The target is a peptidase inhibitor family I36 protein from an unclassified Streptomyces, or possibly one domain of it.

Target sequence: MRRSVLKARITRSAGVALAAGVIGMGVMTTPAQAAAGSCYRDSICVWSKENFKGRYGRVEAQARHCTSSRSVGARSINNNTRFMLNMYSKTNCKGRVFSLNWGTKMKDGFPFPVKSFKTM

Starting antibody Fv, numbered sequentially along each chain (H: heavy, L: light, target residues unprefixed): VH: EVQLVESGGGLVQPGGSLRLSCAASGFTFSDYEMHWVRQAPGKGLEWVARIGTRSGYSRYADSVKGRFTISADTSKNTAYLQMNSLRAEDTAVYYCARMEIFTIDGPHGFDYWGQGTLVTVSS VL: DIQMTQSPSSLSASVGDRVTITCRASQDNPLLGDNLLAWYQQKPGKAPKLLIYWADELQSGVPSRFSGSGSGTDFTLTISSLQPEDFATYYCQQEYIDSWTFGQGTKVEIK

Modelled complex:
Amino acid sequence: MRRSVLKARITRSAGVALAAGVIGMGVMTTPAQAAAGSCYRDSICVWSKENFKGRYGRVEAQARHCTSSRSVGARSINNNTRFMLNMYSKTNCKGRVFSLNWGTKMKDGFPFPVKSFKTM
Amino acid sequence: EVQLVESGGGLVQPGGSLRLSCAASGFTFSDYEMHWVRQAPGKGLEWVARIGTRSGYSRYADSVKGRFTISADTSKNTAYLQMNSLRAEDTAVYYCARMEIFTIDGPHGFDYWGQGTLVTVSS
Amino acid sequence: DIQMTQSPSSLSASVGDRVTITCRASQDNPLLGDNLLAWYQQKPGKAPKLLIYWADELQSGVPSRFSGSGSGTDFTLTISSLQPEDFATYYCQQEYIDSWTFGQGTKVEIK
């Protein structure tokens, strides 16, 4: 069928397939245009511009691991994990911080470009 | 100096198994995800599998699901591809390749590849 | 589940020619925020080499005669003045959630 369904049943950390990040869009053969800011399961997805536009980045969740950008910060984020996400103004999880609840996304209104983040 | 060195290829009969290794050096392994891409003789490139080096989450091409398992050992900076139930159509050069896991302002592609290891599945 | 189709499958050209290769995706990539299209060069017996990422960004160390363009489903790689070292096979590749799909390749041969 057209929808992507993951069954990661091989033994251990077999891959997790996401239905194209469109939870709640139903299972009809029309994928409602995937909501902007769709993200891999158990992942943090980031964009360099507001409204989930611009350059894309992703990382799967691993608690308490800091992830840094090189120079340009994120201006929209989807925390598609089961963890609270702390987001920082400087690399290496330094500087100012704000948090985004698990399973939520933020399309704009950042107090600073997010240069690093980690799940709690 | 970045290096990716594949090993473990060889001749195997249909139904057999092989384990490929991709030893990485010259970069921070946990900043990259690791991929296997194969190329049958005279054919194009085909993505095979992917693993996140921090999470261990893996993804597979439909053609290999249930038969191949990708893994990584971060203490050894090495990715592996366990290939079971091999078929003639799995005959290919297998490349490992890296992709940076978080980049908004840098390369978002397979920016470094090993030289490949040949797997031949033949009776 | 994106298929990538390159055109042409092969071409012959002379040094100095302008070469254009196209890559068409079977569908838009609405799930990721921008063009996740890359171009690779492969010479016989060698591993592929990344040329272009984000559809139009030149990889470090790649000559400026290479350029990429396009968005949505239609992408192009252009070599503005073909050099002897550019005779190779070129592949496009797009990332979709849970898949990384290559085009079938375009072989650029000396005329």

Every structure and binding verdict here comes from a computed model of the interface, not a measurement.

Round 1. What do H:p.Ile104Arg, H:p.Asp105Gly and L:p.Tyr96Asp do to the starting design?

Prediction: It ranks far lower. Originally, in CDR-H3, H:Ile104 nestles against Val46, Trp47 and Arg55, and H:Asp105 hydrogen-bonds to Ser71 and Val72; L:Tyr96 only grazes Tyr40. The variant cannot be placed reliably, but charging a hydrophobic contact and deleting those bonds are plausible costs.

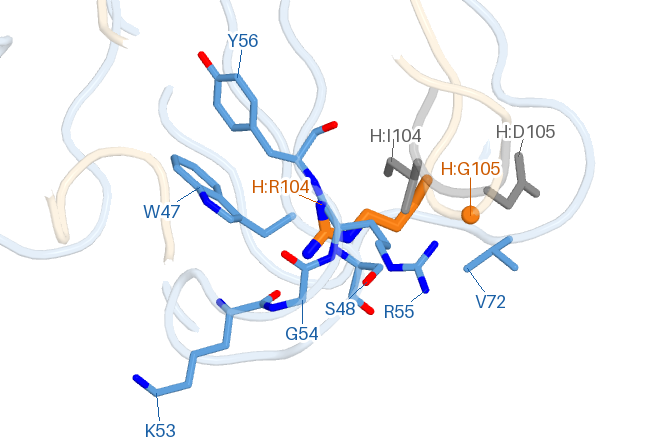
H:p.Ile104Arg and H:p.Asp105Gly overlaid on the earlier pose near Trp47, Arg55 and Val72, with old side chains gray, new ones orange and target residues blue. These views use one predicted model apiece and draw its polar contacts as dashes; the text counts only contacts that most of the models share.

Round 2. How about H:p.Glu33Trp, L:p.Leu31Met and L:p.Glu95Trp?

Prediction: A large predicted loss, with no dependable pose. Both original glutamates form salt bridges with Arg58, which tryptophan cannot do. That probably hurts, although the change at L:Leu31, beside Ala34 and Ser38, may contribute.

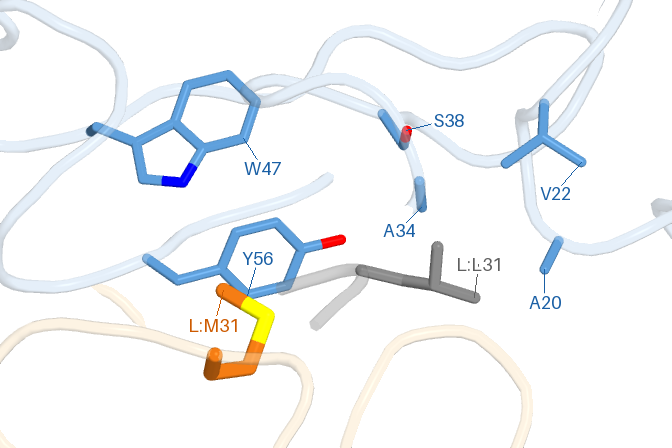
L:p.Leu31Met overlaid on the earlier pose, with Ala34, Ser38 and Trp47.

Round 3. What follows from H:p.Gly56Glu, L:p.Leu31Tyr and L:p.Gly33Asp?

Prediction: They are predicted to destabilize the complex severely. H:Gly56 has no lasting contact, while L:Gly33 skims Trp47 and Phe52. Larger side chains in CDR-L1 might crowd that surface, but the new pose is too uncertain to tell.

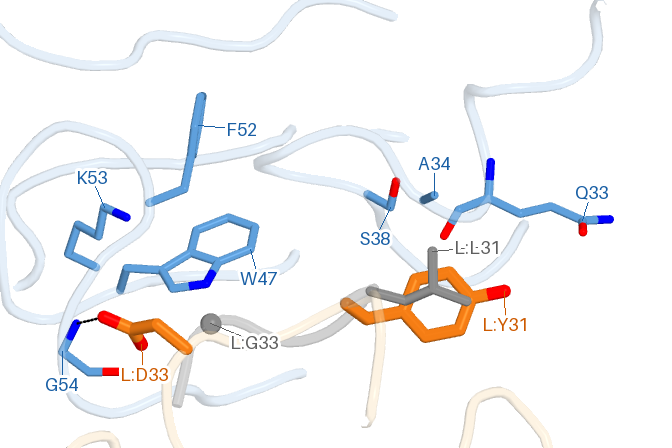
L:p.Leu31Tyr and L:p.Gly33Asp, with Ser38, Trp47 and Phe52.

Round 4. And if L:p.Gly33Asp comes with H:p.Arg54Tyr and L:p.Leu31Pro?

Prediction: The design ranks lower. The pose shifts, and H:Tyr54 reaches His65 as well as Gln62. However, L:Pro31 only brushes Ala34 and Ser38, and L:Asp33 leaves Trp47 and Phe52, suggesting a poorer CDR-L1 fit.

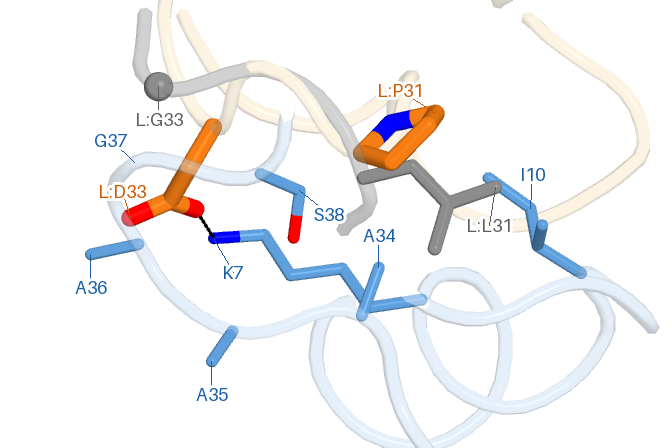
L:p.Leu31Pro and L:p.Gly33Asp near Ala34, Ala35 and Ser38, with the old binder overlaid on the new pose.

Round 5. What does L:p.Asp98Glu do alone?

Prediction: The ranking is essentially unchanged. The extra methylene keeps the charge and turns a glancing contact with Tyr40 into packing, to no evident benefit. The start remains the best design so far.

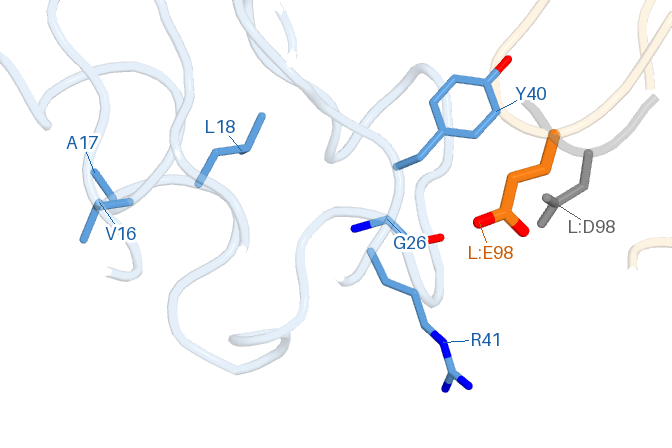
L:p.Asp98Glu, with Tyr40 and Arg41.

Round 6. Where do H:p.Gly56Arg, H:p.Arg59Gly and L:p.Asp34Lys lead?

Prediction: They are predicted to impair binding. H:Arg56 finds no steady partner, H:Gly59 gives up faint contacts with Tyr40 and Arg41, and L:Lys34 loosens from Gly54. Lysine may also be unwelcome near the positive Arg55.

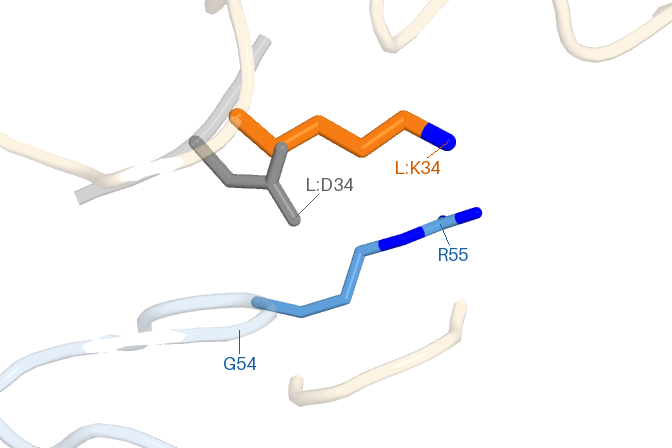
L:p.Asp34Lys, with Gly54 and Arg55.

Round 7. What happens with H:p.Gly106Arg and L:p.Asp98Gln?

Prediction: A predicted loss. Where glycine merely skirts Arg70, H:Arg106 presses a like charge against it, a likely source of repulsion. H:Phe102 also loses Ser68 and Ser69, while L:Gln98 meets Tyr40 as lightly as aspartate does.

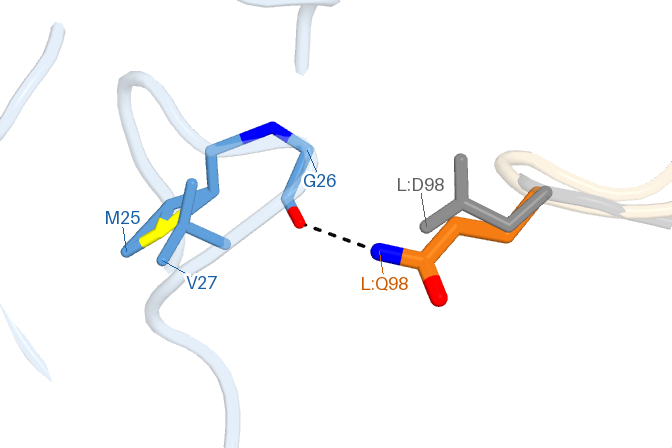
L:p.Asp98Gln with Met25, Gly26 and Val27, the old binder overlaid on the new pose.

Round 8. How does H:p.Ile101Glu fare?

Prediction: It is predicted to improve binding and gives the new best design so far. Isoleucine hardly reaches Arg58 and Val59, whereas glutamate rests on Val59, and neighboring H:Phe102 gains Arg58. The closer packing apparently outweighs placing a negative charge near Glu60.

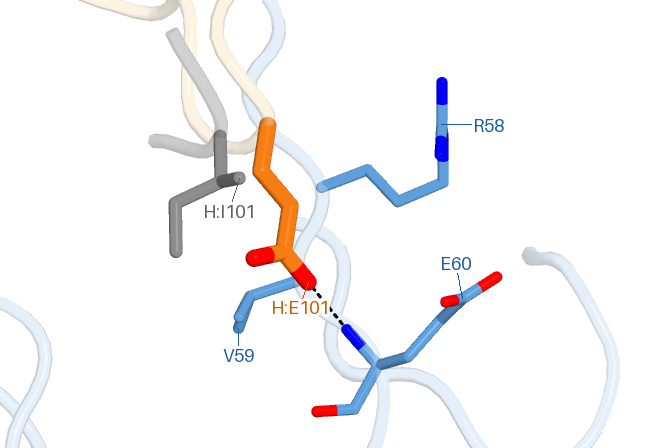
H:p.Ile101Glu, with Arg58, Val59 and Glu60.

Round 9. With H:Glu101 in place, what about H:p.Phe102Tyr and L:p.Glu57Tyr?

Prediction: The pair ranks lower. H:Phe102 occupies a patch including Val46, Thr67 and Phe117; in a shifted pose, tyrosine retains only Arg58, perhaps because its hydroxyl is costly to bury. The salt bridge from L:Glu57 to Arg55 also disappears, so either substitution could be responsible.

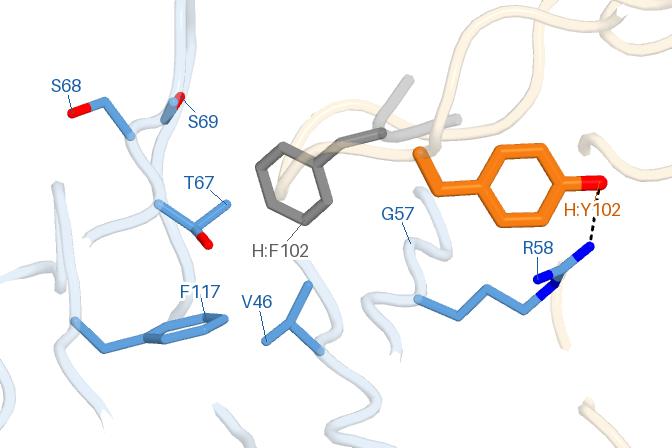
H:p.Phe102Tyr, with Val46, Arg58, Thr67 and Phe117.

Round 10. What comes of H:p.Tyr57Gly, L:p.Leu32Met and L:p.Asp98Glu?

Prediction: A predicted gain, and all three carry forward. Removing the H:Tyr57 ring sacrifices packing against Asp42 and Glu60, but may make room for the new salt bridge from H:Arg59 to Glu60. L:Met32 trades Tyr56 for Ala36, and L:Glu98 hydrogen-bonds to the Arg41 backbone. That glutamate made little difference alone earlier, and no single substitution can claim the gain.

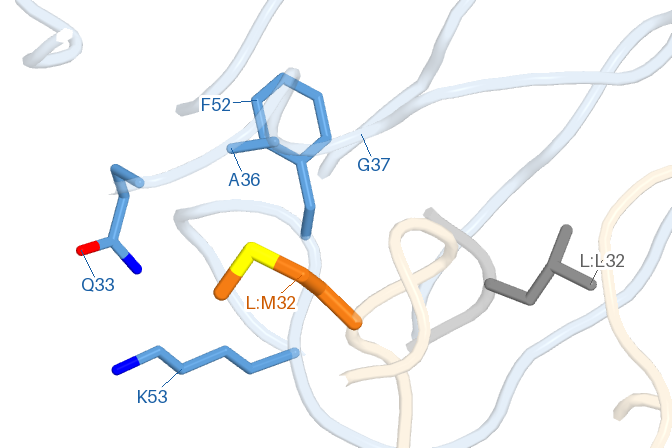
L:p.Leu32Met near Ala36 and Phe52, with the old binder overlaid on the new pose.

Round 11. What is the effect of H:p.His108Met?

Prediction: It is predicted to destabilize the complex. Histidine lies against Tyr56, while methionine holds no lasting contact. A flat ring seems to suit this aromatic neighbor better than a flexible chain.

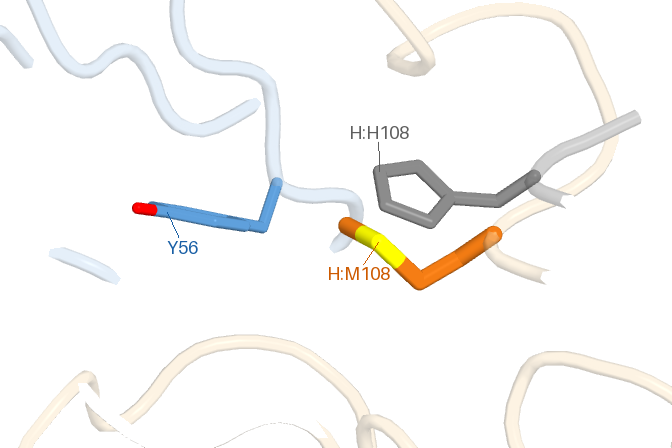
H:p.His108Met, with Tyr56.

Round 12. How do H:p.Arg50Trp, H:p.Arg54Asn and L:p.Tyr96Ile compare?

Prediction: They rank lower than the best design so far. H:Trp50 contacts Tyr40, Arg58 and Glu60 but forfeits the Glu60 salt bridge, and the shorter H:Asn54 loses packing against Gln62 and His65. Both are plausible costs. L:Ile96 keeps its hydrogen bond to Tyr40, which uses the binder's backbone.

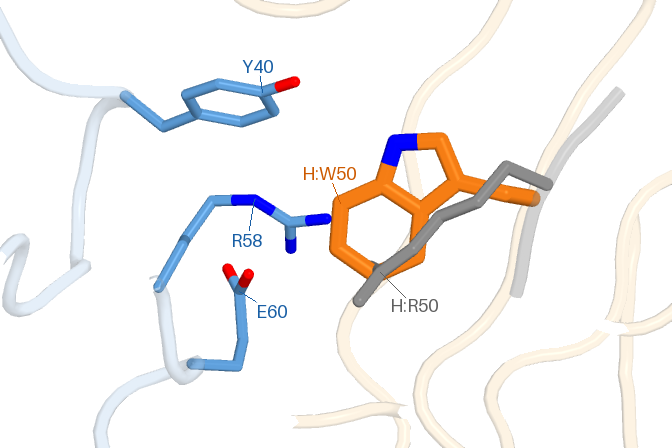
H:p.Arg50Trp, with Tyr40, Arg58 and Glu60.

Round 13. What about H:p.Arg50Lys with H:p.Pro107Val?

Prediction: The pair ranks higher and joins the best design so far. Lysine preserves the Glu60 salt bridge, still near the like-charged Arg58, and neither residue at H:107 steadily contacts the target. Elsewhere, L:Gly33 gains a backbone hydrogen bond with Phe52, and L:Trp54 and L:Glu95 engage Tyr56 as H:His108 releases it. The loops may settle differently; contacts at the substituted positions do not explain the gain.

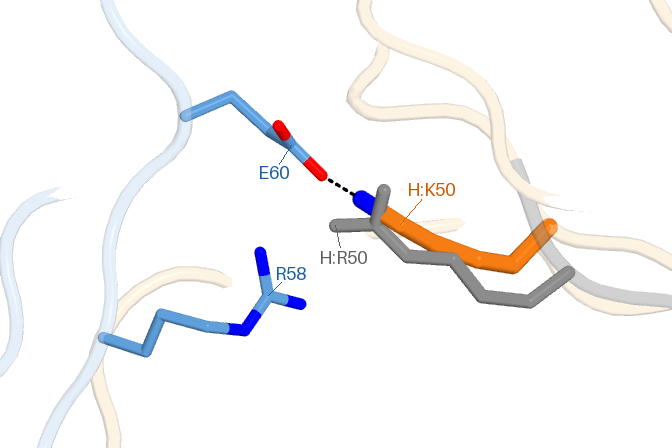
H:p.Arg50Lys, with Arg58 and Glu60.

Round 14. What do H:p.Phe102Arg, H:p.Asp105Glu and L:p.Ile97Thr bring?

Prediction: They are predicted to impair binding greatly. H:Arg102 abandons the phenylalanine's broad packing and puts positive charge beside Arg58, probably the main cost. H:Glu105 still bonds to the backbone from Arg70 to Val72, while the smaller L:Thr97 loses Ser38 and scarcely reaches Tyr40.

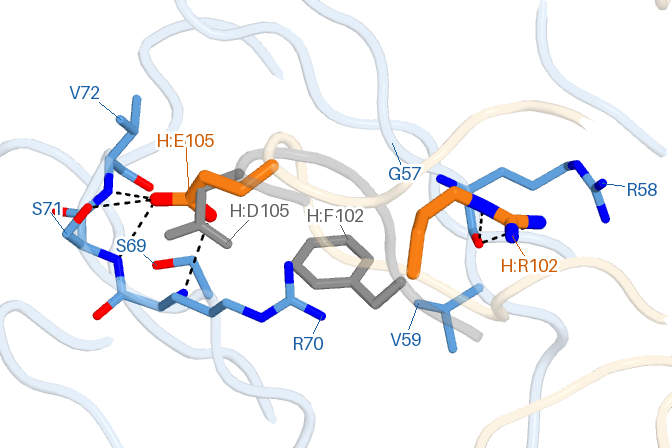
H:p.Asp105Glu and H:p.Phe102Arg, with Arg58, Arg70, Ser71 and Val72.

Round 15. Where does H:p.Ser55Glu rank?

Prediction: Far lower. Serine sits against Glu60; glutamate stays there and adds Gln62, while H:Arg54 loses His65, H:Glu101 loses Val59 and H:Ile104 loses Val72. Extra bulk and negative charge directly against Glu60 may unsettle the wider interface.

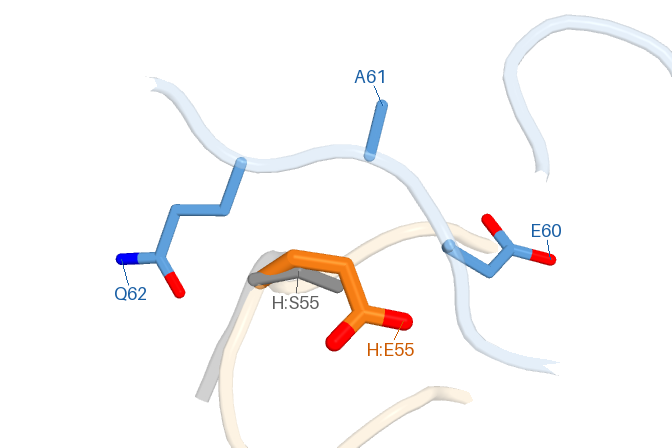
H:p.Ser55Glu, with Glu60, Ala61 and Gln62.

Round 16. What results from H:p.Arg59Asn, L:p.Leu31Asp and L:p.Leu36Phe?

Prediction: The predicted loss is large. Beforehand, H:Arg59 pairs with Glu60 and contacts Tyr40 and Arg41, and both leucines lean on Tyr56. Losing that salt bridge and altering the nonpolar packing could each hurt, but no trustworthy pose emerges to show it.

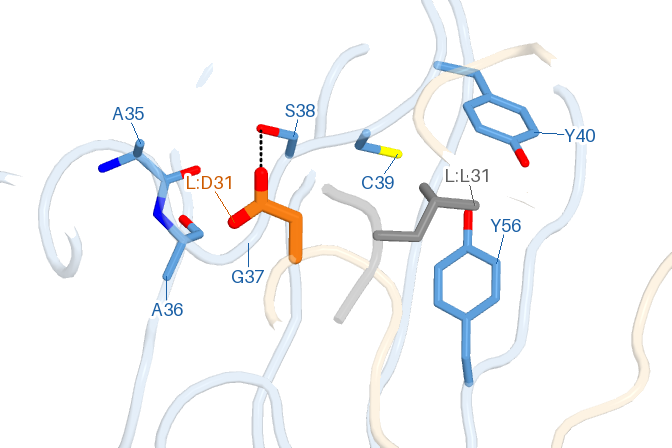
L:p.Leu31Asp, with Ser38, Tyr40 and Tyr56.

The best design overall comes from round 13 and ranks far higher than the start, with a confidently predicted interface. It carries H:p.Arg50Lys, H:p.Tyr57Gly, H:p.Ile101Glu, H:p.Pro107Val, L:p.Leu32Met and L:p.Asp98Glu.

Final sequence: VH: EVQLVESGGGLVQPGGSLRLSCAASGFTFSDYEMHWVRQAPGKGLEWVAKIGTRSGGSRYADSVKGRFTISADTSKNTAYLQMNSLRAEDTAVYYCARMEEFTIDGVHGFDYWGQGTLVTVSS VL: DIQMTQSPSSLSASVGDRVTITCRASQDNPLMGDNLLAWYQQKPGKAPKLLIYWADELQSGVPSRFSGSGSGTDFTLTISSLQPEDFATYYCQQEYIESWTFGQGTKVEIK

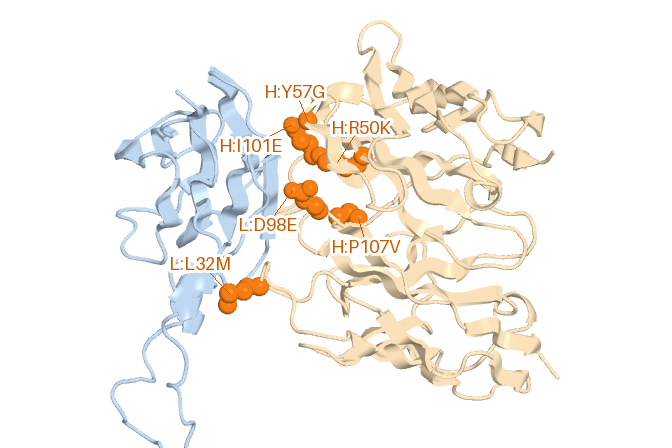
The final complex, with the target pale blue, the binder pale orange and side chains that differ from the start as orange spheres.

So what does this target want? In CDR-H3, the predictions favor H:Glu101 against Val59, nonpolar H:Phe102 on Val46 and Phe117, nonpolar H:Ile104 by Tyr56 and Val72, and an acid at H:105 for the backbone from Arg70 to Val72. They favor complementary charges: H:Glu33 and L:Glu95 for Arg58, L:Asp34 and L:Glu57 for Arg55, and H:Lys50 and H:Arg59 for Glu60, with small residues at H:55 and H:57. Around Tyr40, Phe52 and Tyr56, the favored design keeps L:Leu31, L:Gly33, L:Leu36 and L:Ile97.

The clearest substitutions to avoid, each tested alone, are H:p.Ser55Glu and H:p.His108Met. With less certainty, because they come in combinations, the predictions also disfavor arginine at H:102, H:104 or H:106, aspartate at L:33, and trading salt bridges for aromatic bulk.